# Shaping a minibinder for an alpha-glycerophosphate oxidase domain

The target comes from a Deltaproteobacteria protein containing an alpha-glycerophosphate oxidase C-terminal domain. Its binding site is mostly helical and mixes aromatic and aliphatic side chains with arginines and glutamates.

Target sequence: MSDQRLLSPLVPGRPEILAIVDWAVHRELAQTVCDVMVRRTQLYFRDTNQGLDATEAVADRMAELLGWDEDRRNEEVLRYQDEVALSRRWRDEL

The binder has 63 residues and meets the site with two helices.

Starting sequence: PSKLEILIEHHKRKLGYVIDYYREVRANAELYSEQELKDFDEEDEEIMERETDIIDLLIEKLQ

Co-folded model of the target and the binder:
Amino acid sequence: MSDQRLLSPLVPGRPEILAIVDWAVHRELAQTVCDVMVRRTQLYFRDTNQGLDATEAVADRMAELLGWDEDRRNEEVLRYQDEVALSRRWRDEL
Amino acid sequence: PSKLEILIEHHKRKLGYVIDYYREVRANAELYSEQELKDFDEEDEEIMERETDIIDLLIEKLQ
């Protein structure tokens, strides 16, 4: 195995591993962290903390695969965190 | 658009993604065990119910 990090779980206790990011990017043309978390893995829906523990690992791997600089990598982390925050705002309106 | 309209559209979009994923799993059902398909159905039902409930509450608040 040339890169054992790819077998590491994205979220403790869940079956999704880092290699799913490679799959999402190469086979499903994911271009953002939100694409991976919401559309391709659905950790956003299925993990109790909406995949937030995995955000930086996913962003780091996507940066390696897609050639993002640090500014783009950081923007993608913030965009996903904002997406999760938006998903929780309905609680403030009730 | 208002804050409530933004939230309603957000959750409608998310509901659409869950439905699309369900359809993809079923179109490729031969790739999954029967237990995996059952688990997806149970999770998908819970997610759809939760998102629908949120949308309904927000629409009620908007009116």
């Amino acid at each position: 195995m040339s890169d054992q990090r790819l077998l590491s779980p994205l979220v403790p206790g869940r079956p999704e591993i880092l290699a799913i990011v490679d799959w999402a990017v190469h086979r499903e043309l994911a271009q953002t962290v939100c694409d991976v978390m919401v559309r391709r893995t659905q950790l956003y829906f299925r993990d109790t903390n909406q995949g937030l523990d995995a955000t930086e690992a996913v962003a780091d791997r996507m940066a390696e695969l897609l050639g993002w600089d640090e500014d783009r990598r950081n923007e993608e982390v913030l965009r996903y965190q904002d997406e999760v925050a938006l998903s929780r705002r309905w609680r403030d309106e009730l | 658009p208002s804050k409530l309209e933004i939230l309603i559209e957000h959750h409608k979009r998310k509901l659409g993604y869950v439905i699309d994923y369900y359809r993809e799993v079923r179109a490729n059902a031969e790739l999954y065990s029967e237990q995996e398909l059952k688990d997806f159905d149970e999770e998908d039902e819970e997610i759809m119910e939760r998102e629908t409930d949120i949308i309904d509450l927000l629409i009620e608040k908007l009116q």

Every structure and outcome here is predicted, and none comes from measurement. Each design is built on and compared with the current lead, the best design so far.

## The second helix and its aromatic neighbours

Does E51A make this a better binder? No, it is predicted to make a far worse one. The binder's E51 only grazes target F45, yet the alanine variant cannot be placed reliably on the target. So faint a contact does not explain the loss.

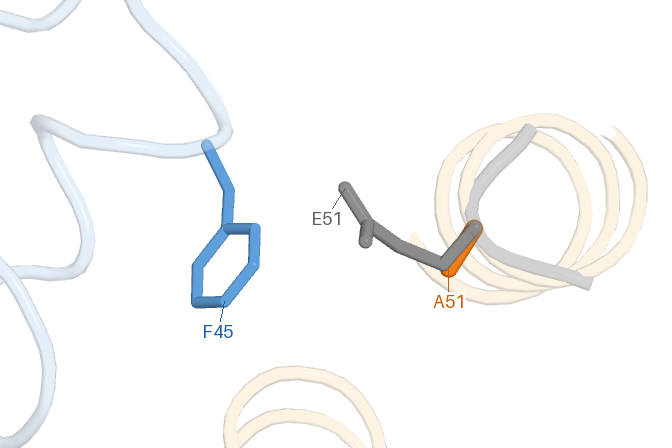
E51A beside target F45, overlaid on the earlier pose, with the old side chain gray, the new one orange and the target blue. Here and below, any dashes link polar atoms that lie close in one sampled model; the text follows the consensus of the predictions, so the two can differ.

After I54F, how well does the design bind? Much less well, according to the prediction. Binder I54 rests against target W90, and with phenylalanine no convincing complex emerges. The larger, flatter ring may not fit where isoleucine does.

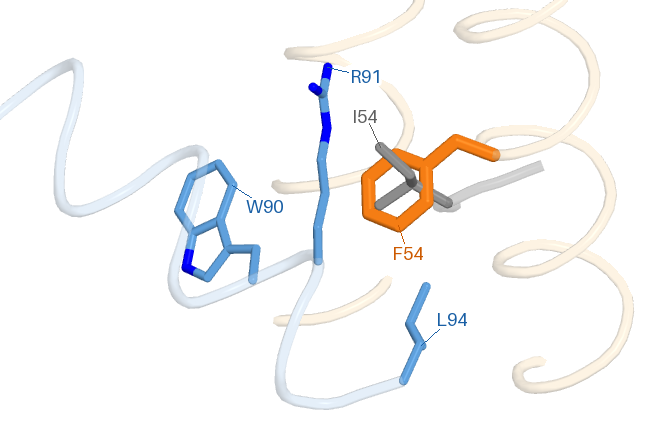
I54F with target W90, R91 and L94.

Is it true that F40L+E51P would impair recognition? Yes, the computed effect is severe. Binder F40 and E51 lightly brush target R46 and F45, respectively, and the variant's placement is uncertain. Proline may disrupt the second helix, but the two edits cannot be judged separately.

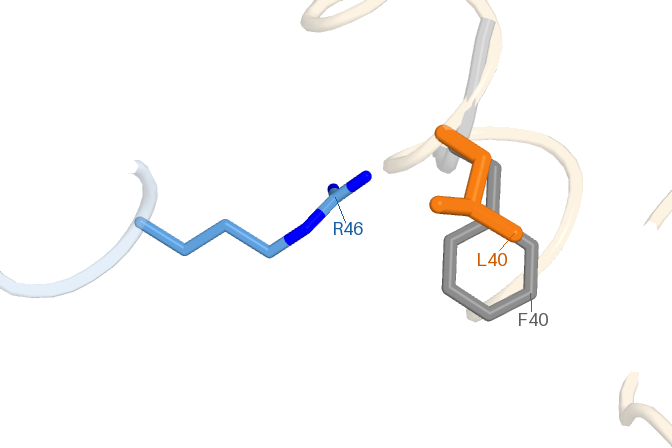
F40L near target R46, overlaid on the earlier pose.

Would the R50E variant bind more weakly than the current lead, or more strongly? More weakly, the model suggests. Binder R50 has only a glancing contact with target F45. Reversing its charge leaves no dependable pose, for reasons that contact does not reveal.

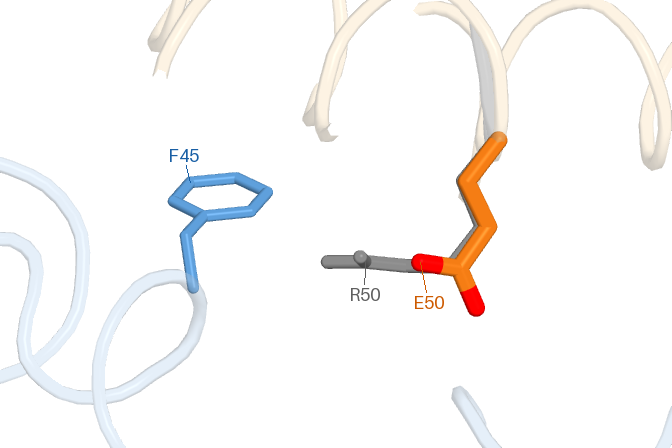
R50E beside target F45.

Might I54S weaken the binder? Yes, it is expected to weaken it greatly. Serine is small and polar, so it probably cannot cover target W90 as isoleucine does, although the complex is too uncertain to show this.

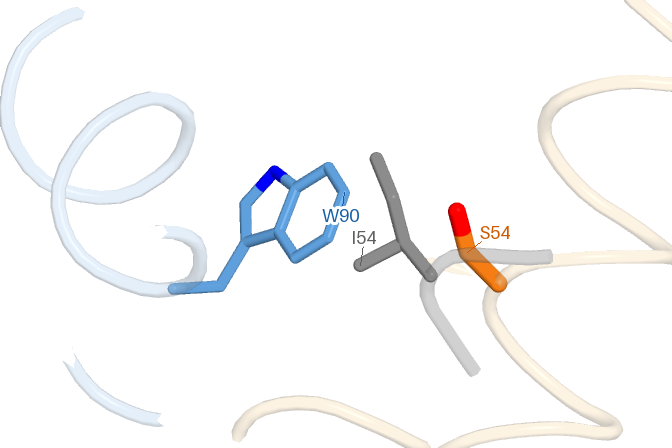
I54S beside target W90.

## Contacts across both helices

Does H10M improve binding? No, predicted binding is worse. On the binder's first helix, H10 hydrogen-bonds to target Y44 and lies against E83, L86 and S87. The variant has no clear pose, plausibly because methionine cannot replace the ring's hydrogen bond.

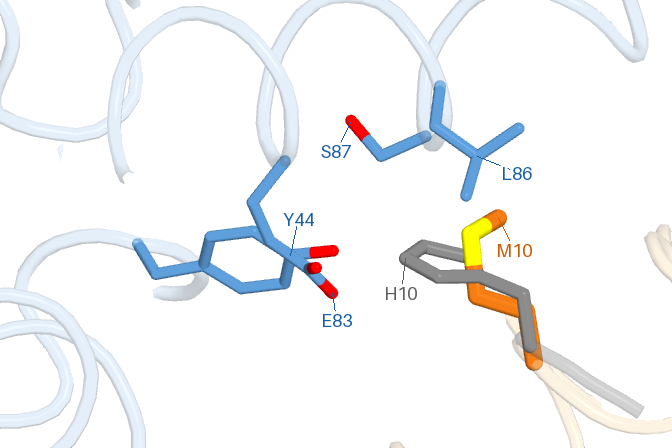
H10M among target Y44, E83, L86 and S87.

How does the binder fare after R50Q? Less well, in the prediction, and its placement is unresolved. Both neutral and acidic replacements fall short near target F45, which suggests that arginine's charge or reach matters despite its light contact.

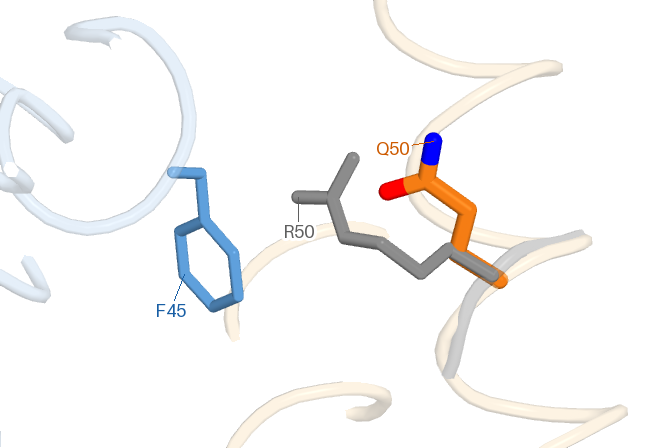
R50Q beside target F45.

Suppose I54A is said to impair recognition: is that true? Yes, as modelled, though less drastically than I54F or I54S. Alanine offers target W90 little surface and gives no reliable pose. Together, these edits suggest that the position needs a hydrophobic side chain of about isoleucine's size and shape.

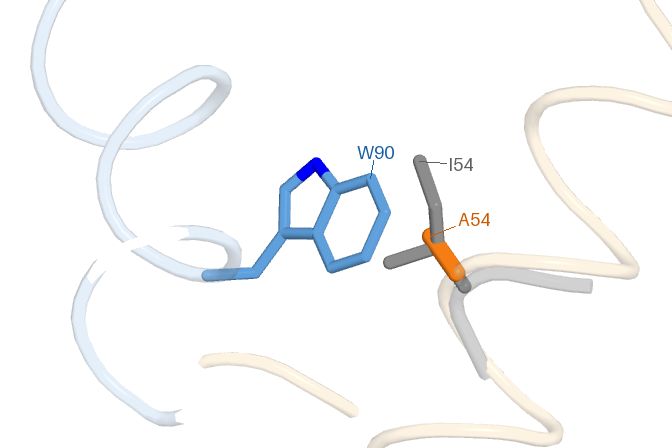
I54A beside target W90.

Is the Y21S variant weaker or stronger? Weaker, by prediction. Binder Y21 leans on Q42 in a target loop, and serine is probably too short to do the same. Its contacts cannot be assigned, and the starting design remains the current lead.

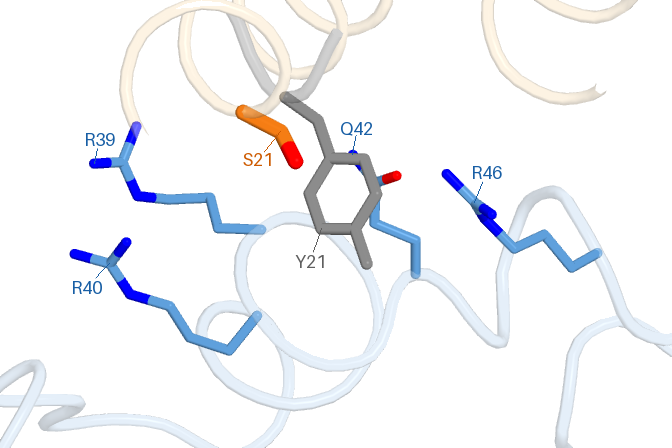
Y21S with target R39, R40, Q42 and R46.

## Around target R46

Could D44N make a weaker binder? It is predicted to make a stronger one, and it becomes the current lead. Binder D44 forms a salt bridge with target R46, whereas N44 hardly reaches it. The contacts do not explain the gain, though a neutral amide may be easier than a carboxylate to withdraw from water.

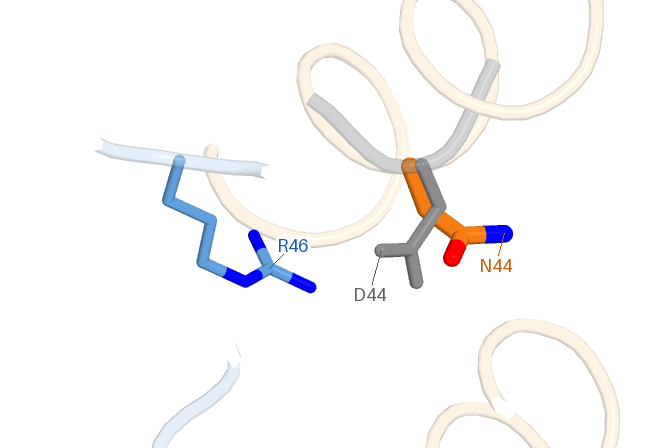
D44N beside target R46.

Does adding F40Q make a better binder? No, computed binding is about the same, so the edit is not kept. In the current lead, binder F40 sits against target R46, and glutamine hydrogen-bonds to it instead. Binder N44 also gains a hydrogen bond to R46, binder R13 forms a salt bridge with target E83, and a like-charge encounter between binder E24 and target E28 disappears. However, binder Y17 loses its backbone hydrogen bond with target Q42, and binder I47 loses its packing against R46. These changes may cancel out.

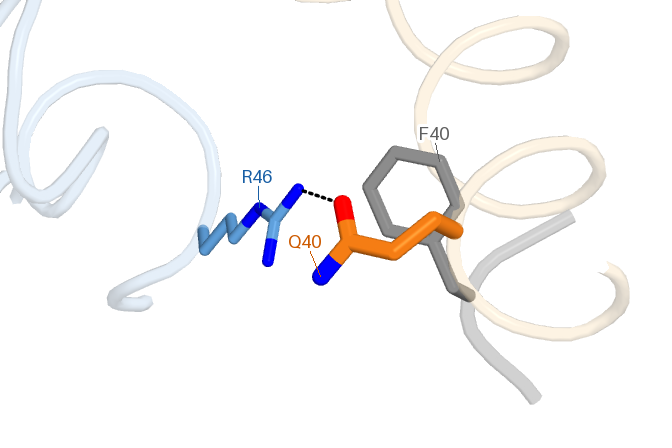
F40Q beside target R46.

## The patch around target F45 and its surroundings

With V18T, how well does the design bind? Far less well, the model predicts. Binder V18 nestles against target F45, while the threonine variant finds no trustworthy pose. The two side chains are similar in shape, so the likely cost is placing a hydroxyl against a nonpolar ring.

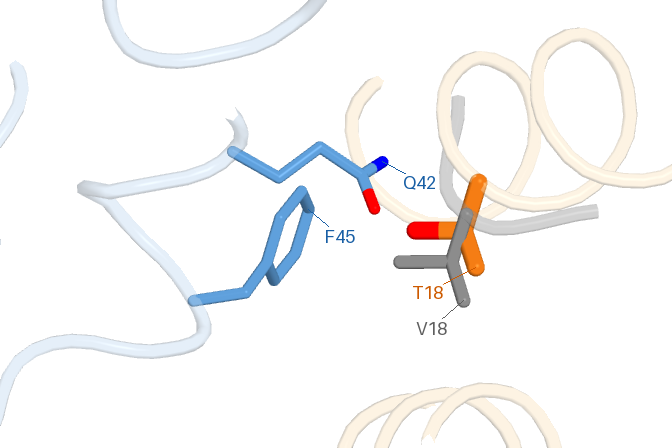
V18T with target Q42 and F45.

Is it fair to say that Y17R would impair recognition? Yes, the predicted loss is large. Binder Y17 covers target V38 and R39 and makes a backbone hydrogen bond with Q42. Arginine lacks the ring and may be repelled by R39, though its own contacts remain unknown.

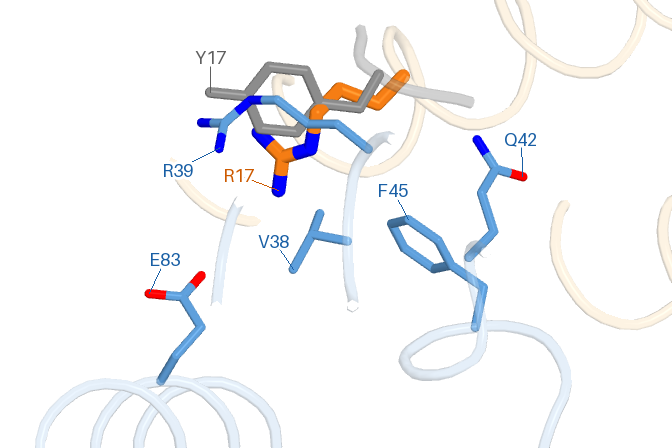
Y17R with target V38, R39, Q42, F45 and E83.

Would I6W+Y21E loosen or tighten binding? It is expected to loosen it sharply. Binder I6 skims target L86, and binder Y21 rests on target Q42. Added bulk at one position or a missing ring at the other could be responsible, and there is no credible complex to inspect.

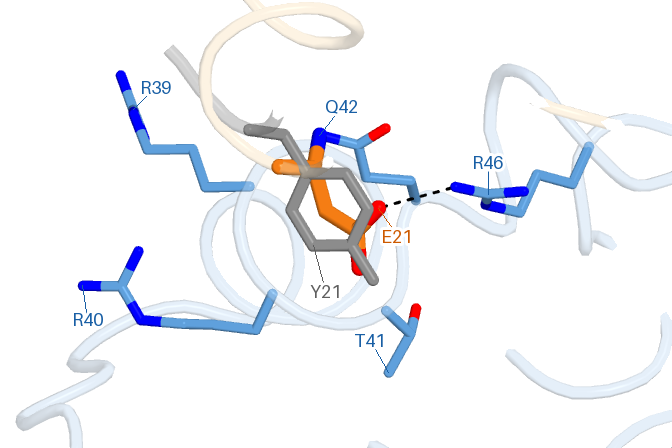
Y21E with target R39, R40, T41, Q42 and R46.

Might E51D weaken the binder? Yes, by a wide margin in the prediction, and the pose becomes uncertain. In the current lead, binder E51 lies against target F45. Aspartate keeps the charge but is one carbon shorter, so this result and E51A both suggest that reach matters.

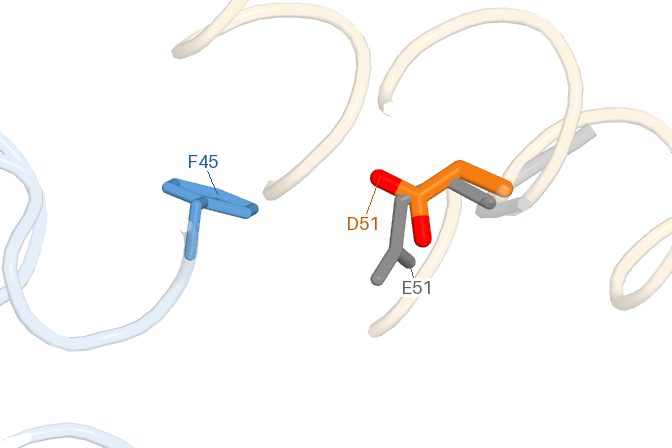
E51D beside target F45, overlaid on the earlier pose.

Does K14M make this a better binder? Yes, it is predicted to make a far better one, and it joins D44N in the current lead. Binder K14 lies among target V38, Y44 and F45 and forms a salt bridge with E83. Methionine keeps the nonpolar contacts, while binder R13 takes over the bridge to E83. The gain probably comes from filling a hydrophobic patch without bringing a charge into it.

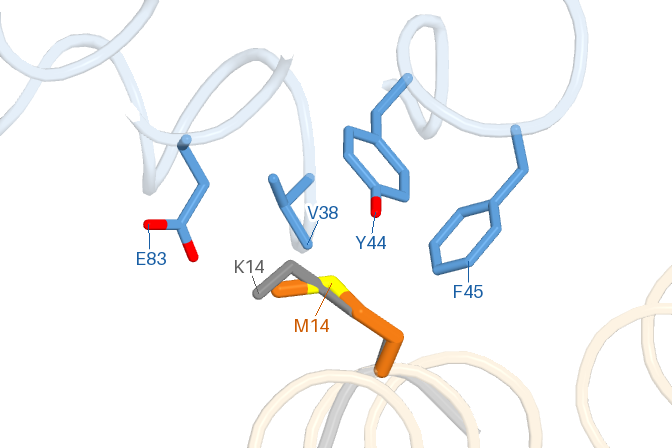
K14M among target V38, Y44, F45 and E83.

After L7D+F40N, how well does the design bind? Better, as computed, and both edits are carried forward. Binder L7 touches target L86 and R89, whereas aspartate gives up L86 and adds a salt bridge with R89. Binder N40 replaces the ring's packing against target R46 with a hydrogen bond, and binder N44 gains one to R46 as well. Polar partners plausibly suit both arginines, but neither edit can be credited alone.

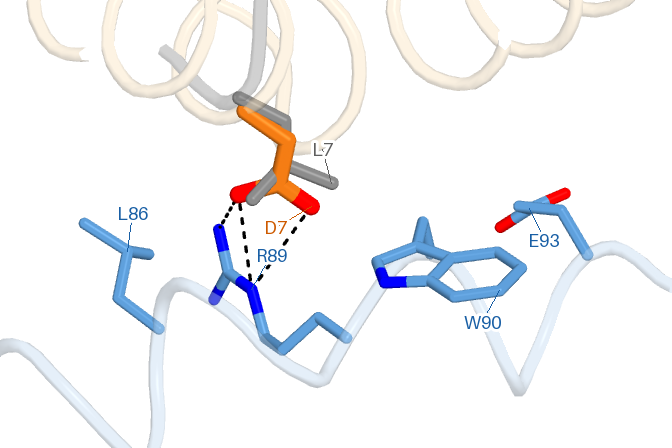
L7D with target L86, R89, W90 and E93.

## The whole interface

The best design overall carries L7D+K14M+F40N+D44N. It has a confidently modelled interface and is predicted to bind far better than the starting design.

Final sequence: PSKLEIDIEHHKRMLGYVIDYYREVRANAELYSEQELKDNDEENEEIMERETDIIDLLIEKLQ

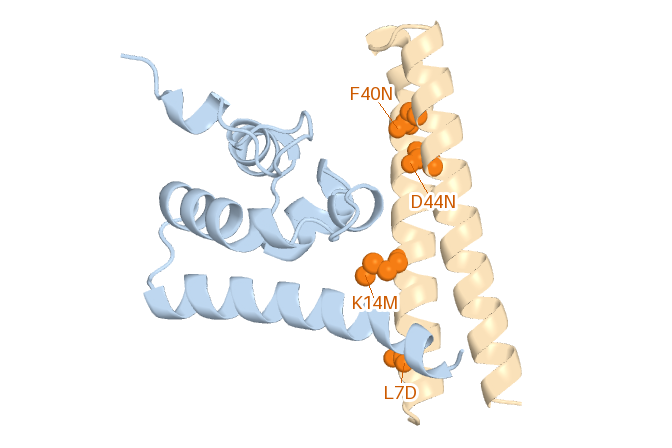
The final complex, with the target pale blue, the binder pale orange and the side chains changed by L7D+K14M+F40N+D44N as orange spheres.

The predictions favor a nonpolar centre on the binder, with M14 against target V38, Y44 and F45, V18 against target F45, and I54 against target W90. They also favor keeping the binder's rings: H10 hydrogen-bonded to target Y44, Y17 over target V38 and R39, and Y21 on target Q42. Long side chains appear useful at binder R50 and E51, which in the final complex hydrogen-bond to the backbone of target F45 and pack against that residue, respectively.

Around this centre, the predictions favor polar partners for the target's charges. Target R46 is better served by asparagine than aspartate at binder position 44, and target E83 pairs with binder R13. Binder D7 and N40, facing target R89 and R46, are supported only as a pair.

They argue against polar side chains at binder positions 14, 18 and 54, resizing I54, shortening R50 or E51, and giving up the rings at 10, 17 and 21. On this target, a modelled salt bridge is not always worth keeping, and a faint contact is not always safe to edit.